# Nanobody design against a bacterial proteic killer suppression protein

Target, proteic killer suppression protein: MIKSFADKQTQELYSKGKSKKFPADVAPRAARKLEYVDLAVQLEDLKVPPGNRLHPLSGNRQGQHAISINDQWRICFRFEDGDAYEVEVCDYH

Starting nanobody (numbered sequentially along the chain): EVQLVESGGGQVETGGSLRLSCQASGSGFDRYRFAWFRQRPGKEREFVATIIVVLDVITYGSSVKGRFTISRDNAKSTVYLQMNSLKPEDTAVYYCYAHRFLKESWGQGTQVTVSS

A model of the two together, with the target as the first chain:
């Protein structure tokens, strides 16, 4: 279950299913991927579908994981004891 | 906002089988994670099985793996728990659970009693 968001734009996107902060082609896909993060009970659940490309992050984001939205956008989060924290829709830039 | 109604509980002998049903009322059945939990006499509620419907991801508790099968019928908005090779320690109240959109819902439970 998602327990916290890193920013209000991600929270608004999930709550309302849309946000003008994100590109129109990204927002629906991001909202769907946020549902996957909310539904997961273990990190391995997010290996499906394979397009998620679940992977750990390093450097400034050590201790976080990501799933892909597309080549330019991802969802970053911490996953602890079946819950997701600091959930963020972010670009690779 | 989803209502859950369990059925199919009852008495069965050791080694027998039972199938529990959980009918979900409301829209968006495919957008839920459903689970079965149970509460054995004098114990805390424990995880039995879960299904993330949209991902088709299934997980079992270690004590039931290989004996119990969770499944669903999207057209009937129903989740099932097929319980095979039942043991006296499977005696419990079984609860249906649903999660979506930061919210949780519980059914009222159905009693399963496994006699020796």
């Amino acid at each position: 279950m998602i327990k916290s968001f890193a920013d209000k734009q991600t929270q608004e996107l999930y709550s309302k299913g849309k946000s003008k902060k994100f590109p129109a082609d990204v927002a629906p896909r991001a909202a769907r991927k946020l549902e996957y993060v909310d539904l997961a009970v273990q990190l391995e659940d997010l290996k499906v579908p394979p397009g998620n490309r679940l992977h750990p992050l390093s450097g400034n984001r050590q201790g976080q994981h990501a799933i892909s939205i597309n080549d330019q956008w991802r969802i970053c989060f911490r996953f602890e004891d079946g819950d997701a924290y600091e959930v963020e829709v972010c670009d690779y830039h | 906002e989803v209502q859950l109604v369990e059925s199919g509980g009852g008495q069965v002998e050791t080694g027998g089988s039972l199938r529990l049903s959980c009918q979900a009322s409301g829209s968006g059945f495919d957008r839920y994670r459903f689970a079965w939990f149970r509460q054995r006499p004098g114990k805390e509620r424990e995880f039995v099985a879960t299904i993330i419907v949209v991902l088709d991801v299934i997980t079992y508790g270690s004590s039931v793996k290989g004996r119990f099968t969770i499944s669903r019928d999207n057209a009937k908005s129903t989740v099932y728990l097929q319980m095979n090779s039942l043991k006296p320690e499977d005696t419990a109240v079984y609860y249906c659970y649903a999660h979506r959109f930061l919210k949780e819902s519980w059914g009222q439970g159905t009693q399963v009693t496994v006699s020796s």

All structures and binding outcomes here are computed predictions, not laboratory measurements.

## The binding loops around target Asp38 and Leu39

Step 1 makes the substitution Arg100Tyr in the nanobody's CDR3, and it comes out far behind in the prediction. The comparison is always with the reference, the best design so far, which here is the starting nanobody. Arg100 only grazes target Asp38, yet the tyrosine variant has no reliable placement on the target. The positive charge may matter near this acidic surface more than the light contact suggests.

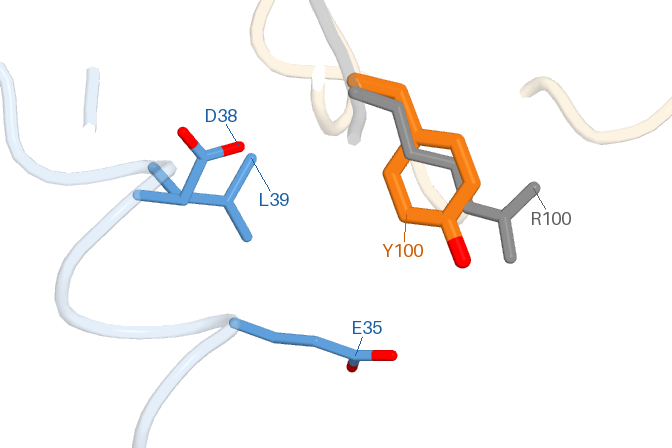
Arg100Tyr beside target Glu35, Asp38 and Leu39, with the old side chain gray, the new one orange and target residues blue. These views use one predicted model apiece and draw its polar contacts as dashes; the text counts only contacts that most of the models share.

Step 2, Ile52Glu in CDR2, also lands far behind in the prediction. Ile52 rests against target Leu39 and Asp45, whereas the glutamate variant cannot be docked with confidence. A carboxylate is probably a poor partner for both the nonpolar leucine and the negatively charged aspartate.

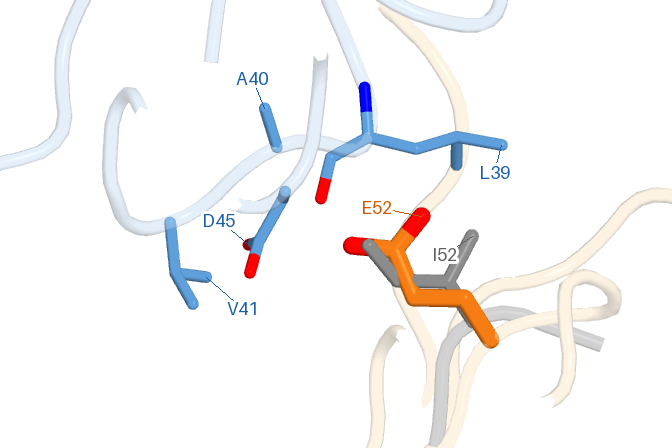
Ile52Glu, overlaid on the reference pose, with target Leu39, Ala40, Val41 and Asp45.

In step 3, Val54Ile/Phe101Val/Leu102Phe comes out far behind in the prediction. In the reference, Val54 in CDR2 leans on target Tyr36. In CDR3, Phe101 lies against target Tyr14, Leu102 touches target Ile2 and Tyr14, and both hydrogen-bond to target Asp38 through their backbones. The variant has no dependable pose. All three replacements are hydrophobic, so shape may be the problem, though no single one can be blamed.

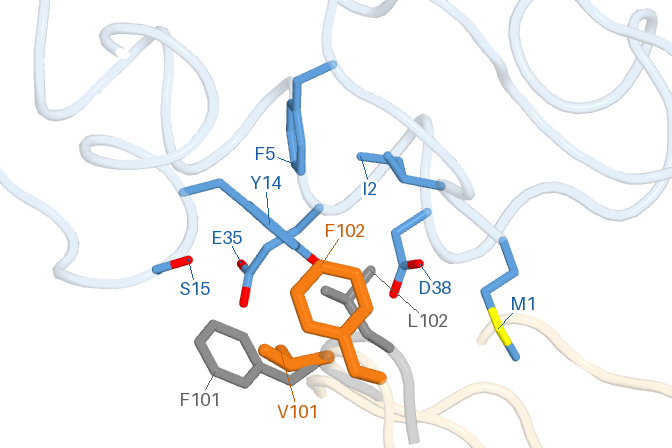
Leu102Phe and Phe101Val with target Met1, Ile2, Tyr14, Ser15 and Asp38.

Step 4 tries Tyr32Arg/Arg33Tyr/Thr59Ser, and the prediction puts it far behind. Two of the original residues are peripheral: Tyr32 in CDR1 brushes target Leu39, and Thr59 in CDR2 brushes target Gln42 and Asp45. Arg33 does more, hydrogen-bonding to the backbone of target Leu39 and lying against Leu39 and Val41. Its loss is a plausible reason why no trustworthy complex emerges, but this step does not isolate it.

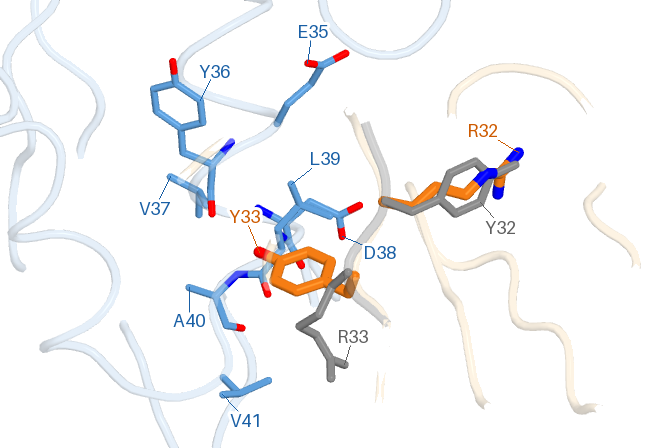
Arg33Tyr and Tyr32Arg, overlaid on the reference pose, with target Glu35 through Val41.

Ile52Thr/Val57Pro/Phe101Gly, step 5, falls far behind in the prediction. Ile52 covers target Leu39 and Asp45, Val57 in CDR2 also meets Asp45, and Phe101 supplies a ring against target Tyr14. The variant's position on the target is uncertain. Threonine offers less nonpolar surface, proline constrains the backbone and glycine removes the ring, and any of these could contribute.

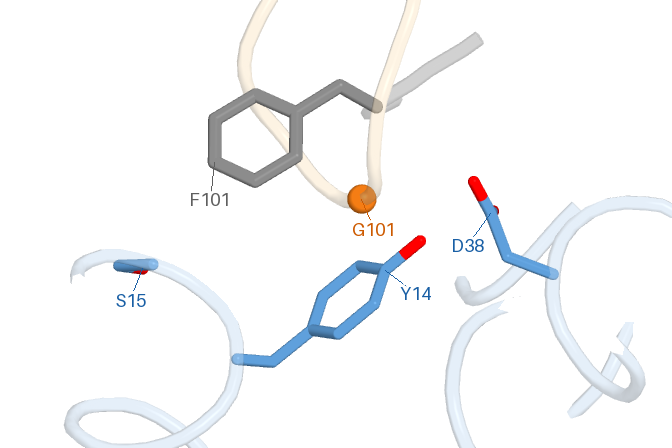
Phe101Gly with target Tyr14, Ser15 and Asp38.

Step 6 is Phe101His, which comes out ahead in the prediction and becomes the reference. Like phenylalanine, histidine sits against target Tyr14 and keeps the backbone hydrogen bond to target Asp38. Since the contacts are the same, they do not explain the gain. A flat ring that can also form hydrogen bonds may simply suit this partly polar site.

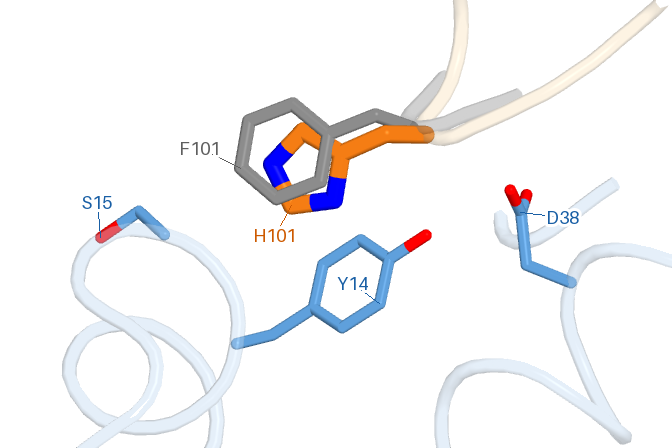
Phe101His with target Tyr14, Ser15 and Asp38.

## CDR1 and the CDR3 contact with target Tyr14

In step 7, the prediction places Tyr32Trp behind the reference. Either ring makes only glancing contact with target Leu39, and the differences appear elsewhere. Binder Arg100 gains a salt bridge to target Glu35, but binder Arg31 comes close to the like-charged target Arg32, and binder Val57 loses a contact with target Val48. The larger ring may shift the interface enough for these costs to outweigh the new bridge.

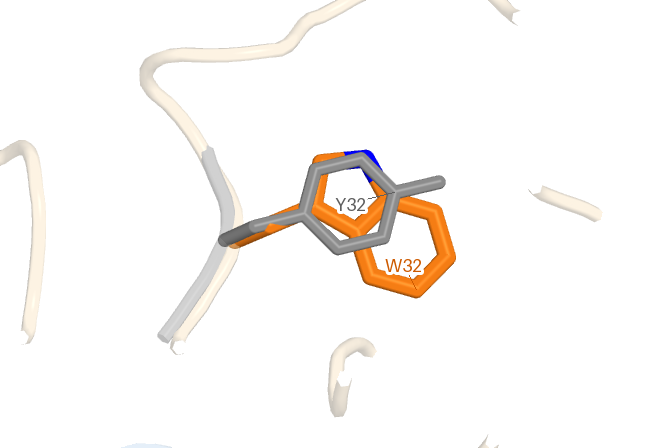
Tyr32Trp, with no target residue close enough to be drawn.

Tyr32Arg on its own, step 8, also comes out behind in the prediction. Arginine skims target Leu39 just as tyrosine does, so the contacts give no reason for the drop. With tryptophan trailing too, tyrosine may be the better support for the CDR1 loop itself. The setback is smaller than in step 4, suggesting that the other substitutions there added to the damage.

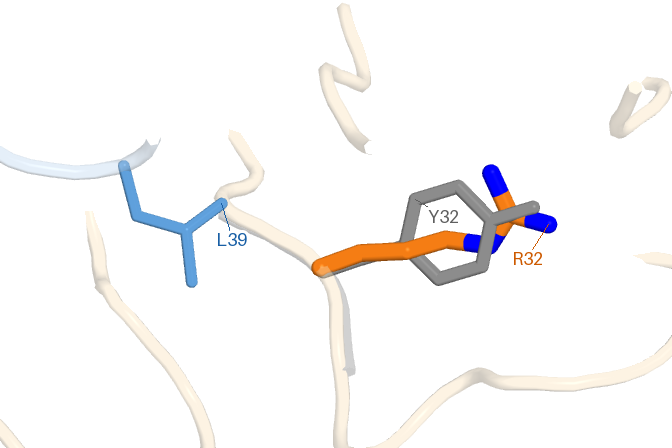
Tyr32Arg with target Leu39.

Step 9, Arg33His, ends up far behind in the prediction. Arginine hydrogen-bonds to the backbone of target Leu39 while lying along Leu39 and Val41, and with histidine no convincing pose remains. A long, flexible chain with a hydrogen-bonding tip can do both jobs. A rigid ring probably cannot, which would also fit the tyrosine in step 4.

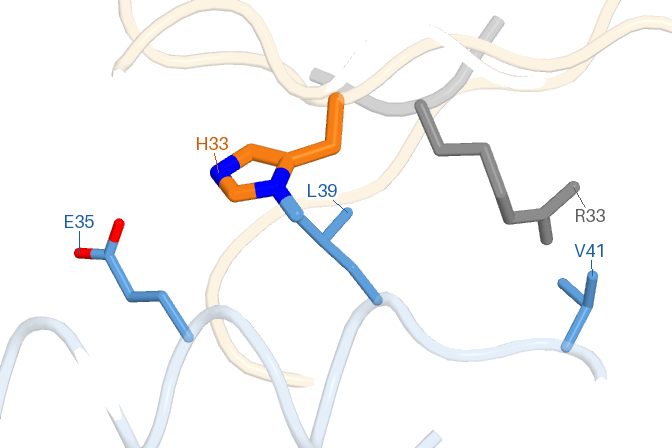
Arg33His with target Glu35, Leu39 and Val41.

With His101Asp, step 10, the design comes out far behind in the prediction. His101 contacts target Tyr14 and bonds through its backbone to target Asp38, but the aspartate variant cannot be placed reliably. It removes the ring and brings a negative charge near Asp38. The valine and glycine variants also lack a ring here, consistent with a preference for an aromatic side chain, although both carry other substitutions.

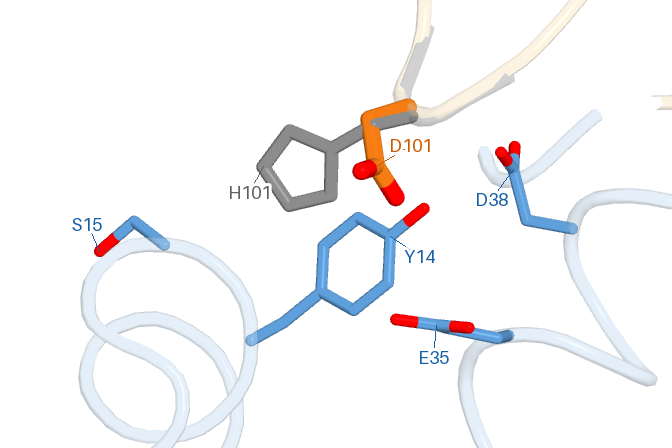
His101Asp, overlaid on the reference pose, with target Tyr14, Ser15, Glu35 and Asp38.

Step 11 introduces Gly28Leu in CDR1, and it comes out ahead in the prediction, making it the new reference alongside the retained His101. Neither glycine nor leucine touches the target consistently, so contacts cannot account for this. Replacing glycine narrows the shapes a backbone can take, which might steady the loop that carries Arg31 and Arg33.

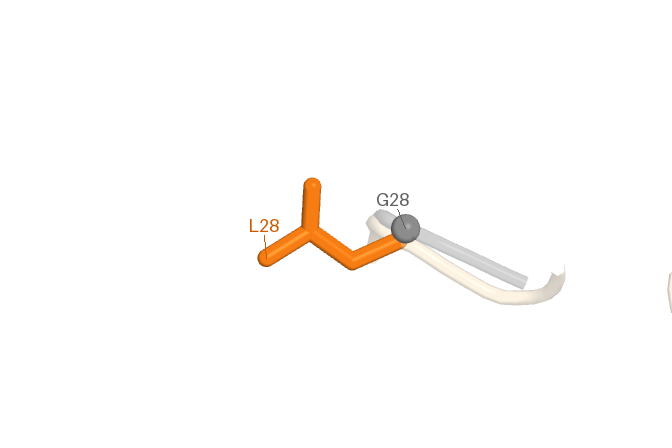
Gly28Leu, with no target residue close enough to be drawn.

## From target Glu35 and Asp45 to its N-terminus

The prediction puts step 12, Ile52Gln, far behind. The isoleucine's fit against target Leu39 and Asp45 gives way to an uncertain pose. Glutamine is neutral, so charge repulsion is unlikely to be the whole story for the glutamate in step 2. Together with the threonine variant, these results suggest that the position needs a nonpolar side chain.

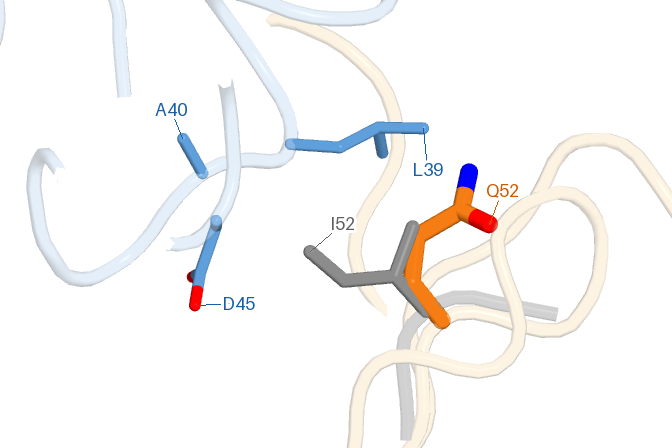
Ile52Gln, overlaid on the reference pose, with target Leu39, Ala40 and Asp45.

Step 13 combines Arg31Ala/His99Met/Leu102Arg and comes out far behind in the prediction. Arg31 in CDR1 forms a salt bridge with target Glu35. His99 in CDR3 nestles against target Met1, Asp38 and Leu39, hydrogen-bonding to both the side chain and backbone of Asp38, while Leu102 meets target Ile2 and Tyr14. The variant has no credible docking. It gives up a charge pair and a hydrogen-bonding ring and puts a charge on a hydrophobic patch, and these effects cannot be separated.

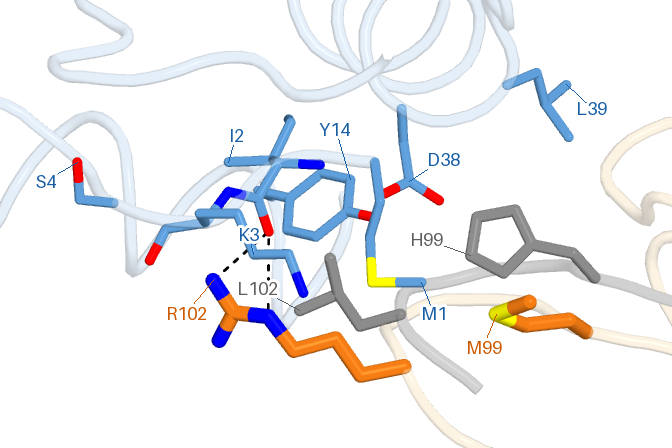
Leu102Arg and His99Met with target Met1, Ile2, Tyr14, Asp38 and Leu39.

Arg31Lys, step 14, drops far behind in the prediction. Arginine lies against target Glu35 and forms a salt bridge with it, whereas lysine loses both interactions and merely grazes target Leu39. Positive charge alone appears insufficient. Arginine's longer reach and broad guanidinium group probably allow a pairing that lysine does not achieve here.

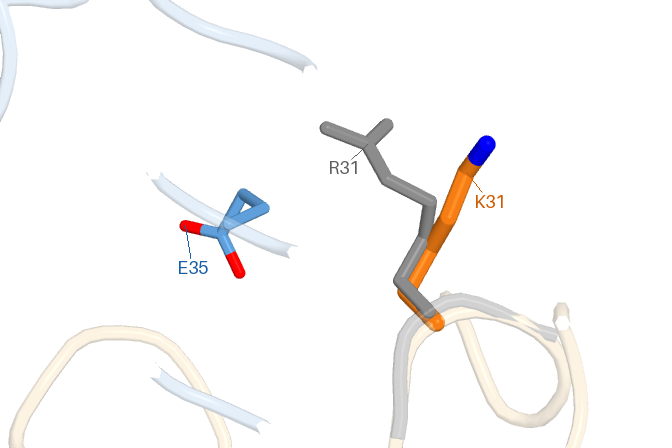
Arg31Lys with target Glu35.

In step 15, Asp30Glu/Val54Pro/Asp56Gly comes out ahead in the prediction and is carried forward as the reference. Position 30 in CDR1 and position 56 in CDR2 have no consistent target contact before or after. Position 54 changes partner, with valine resting on target Tyr36 and proline on target Leu39. Proline and glycine might favor a suitable CDR2 turn, and losing Asp56 removes a negative charge from a loop facing an acidic site. None of the three can be credited individually.

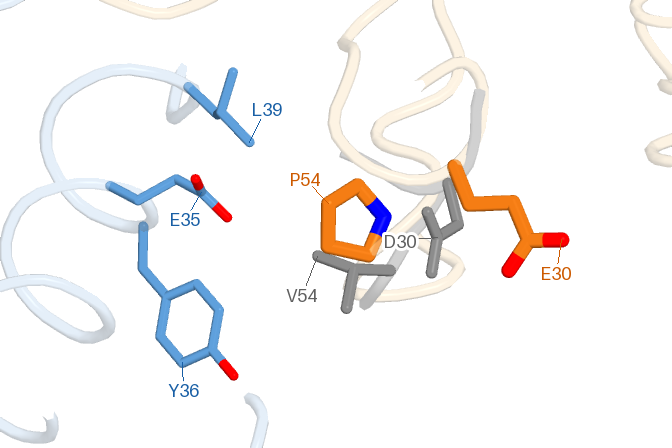
Val54Pro and Asp30Glu with target Glu35, Tyr36 and Leu39.

Step 16, Glu104Leu in CDR3, finishes behind in the prediction. Both side chains lie against target Met1, and the variant also gains a salt bridge from binder Arg100 to target Glu35. These contacts do not explain the decline. As in step 7, that extra bridge does not guarantee a better design, and neither does giving methionine a more hydrophobic neighbor.

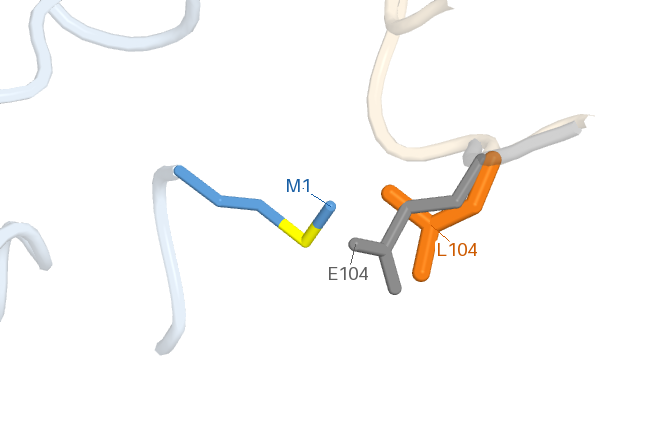
Glu104Leu with target Met1.

For step 17, Pro54Ser/Leu55Pro/Glu104Leu, the prediction comes out far behind. In the reference, Pro54 touches target Leu39, Leu55 touches target Tyr36 and Glu104 touches target Met1. The variant yields no well-defined complex. Glu104Leu alone costs less, so the CDR2 pair probably adds to the loss by reshaping the turn and stripping away nonpolar contact.

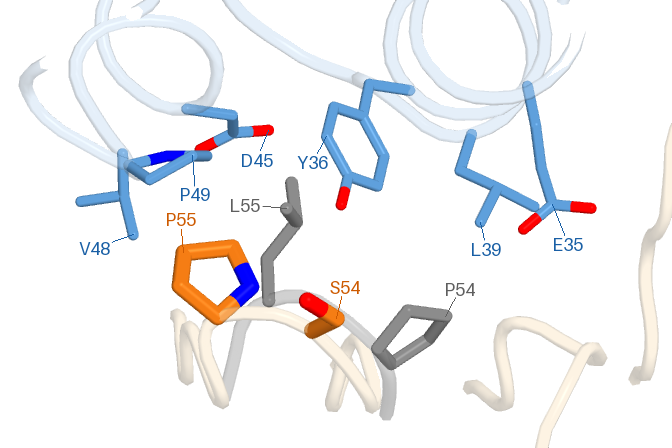
Leu55Pro and Pro54Ser, overlaid on the reference pose, with target Glu35, Tyr36, Leu39 and Asp45.

## The interface as a whole

The best design is the reference from step 15, which carries Gly28Leu/Asp30Glu/Val54Pro/Asp56Gly/Phe101His. It comes out far ahead of the starting nanobody in the prediction, with a confidently modelled interface.

Final nanobody: EVQLVESGGGQVETGGSLRLSCQASGSLFERYRFAWFRQRPGKEREFVATIIVPLGVITYGSSVKGRFTISRDNAKSTVYLQMNSLKPEDTAVYYCYAHRHLKESWGQGTQVTVSS

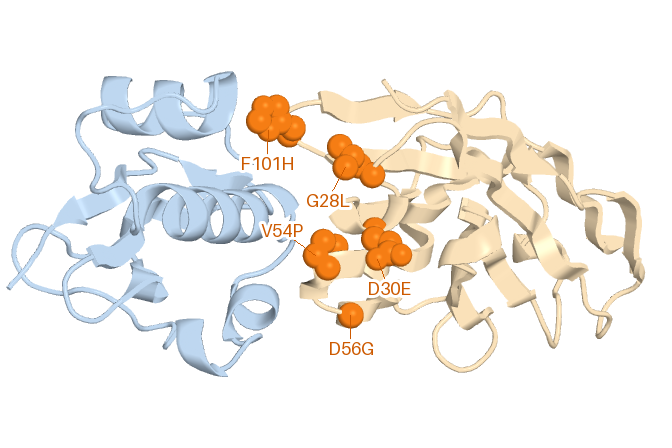
The whole final complex, with the target pale blue, the binder pale orange and side chains that differ from the start as orange spheres.

The predictions favor a binder that surrounds the target's helical Glu35, Tyr36, Asp38 and Leu39. In CDR1, that means arginine at 31 to pair with Glu35, arginine at 33 to reach the Leu39 backbone, and tyrosine between them. In CDR2, they favor nonpolar side chains: Ile52 against target Leu39 and Asp45, Pro54 on Leu39, Leu55 on Tyr36 and Val57 on Asp45. Of these, only Ile52 is tested singly.

In CDR3, the favored design holds target Asp38 with hydrogen bonds from His99 and the backbones of residues 101 and 102, while Leu102 covers target Ile2 and Tyr14. Position 101 appears to want a ring, with histidine preferred. In the final model it contacts target Tyr14 and Ser15 and hydrogen-bonds to the Tyr14 backbone. Arg100 and Glu104 are worth keeping despite their modest contacts, and Leu28 helps without any steady contact.

The predictions disfavor polar or acidic side chains at 52, aspartate at 101, rings in place of Arg33 or Arg100, and even lysine in place of Arg31.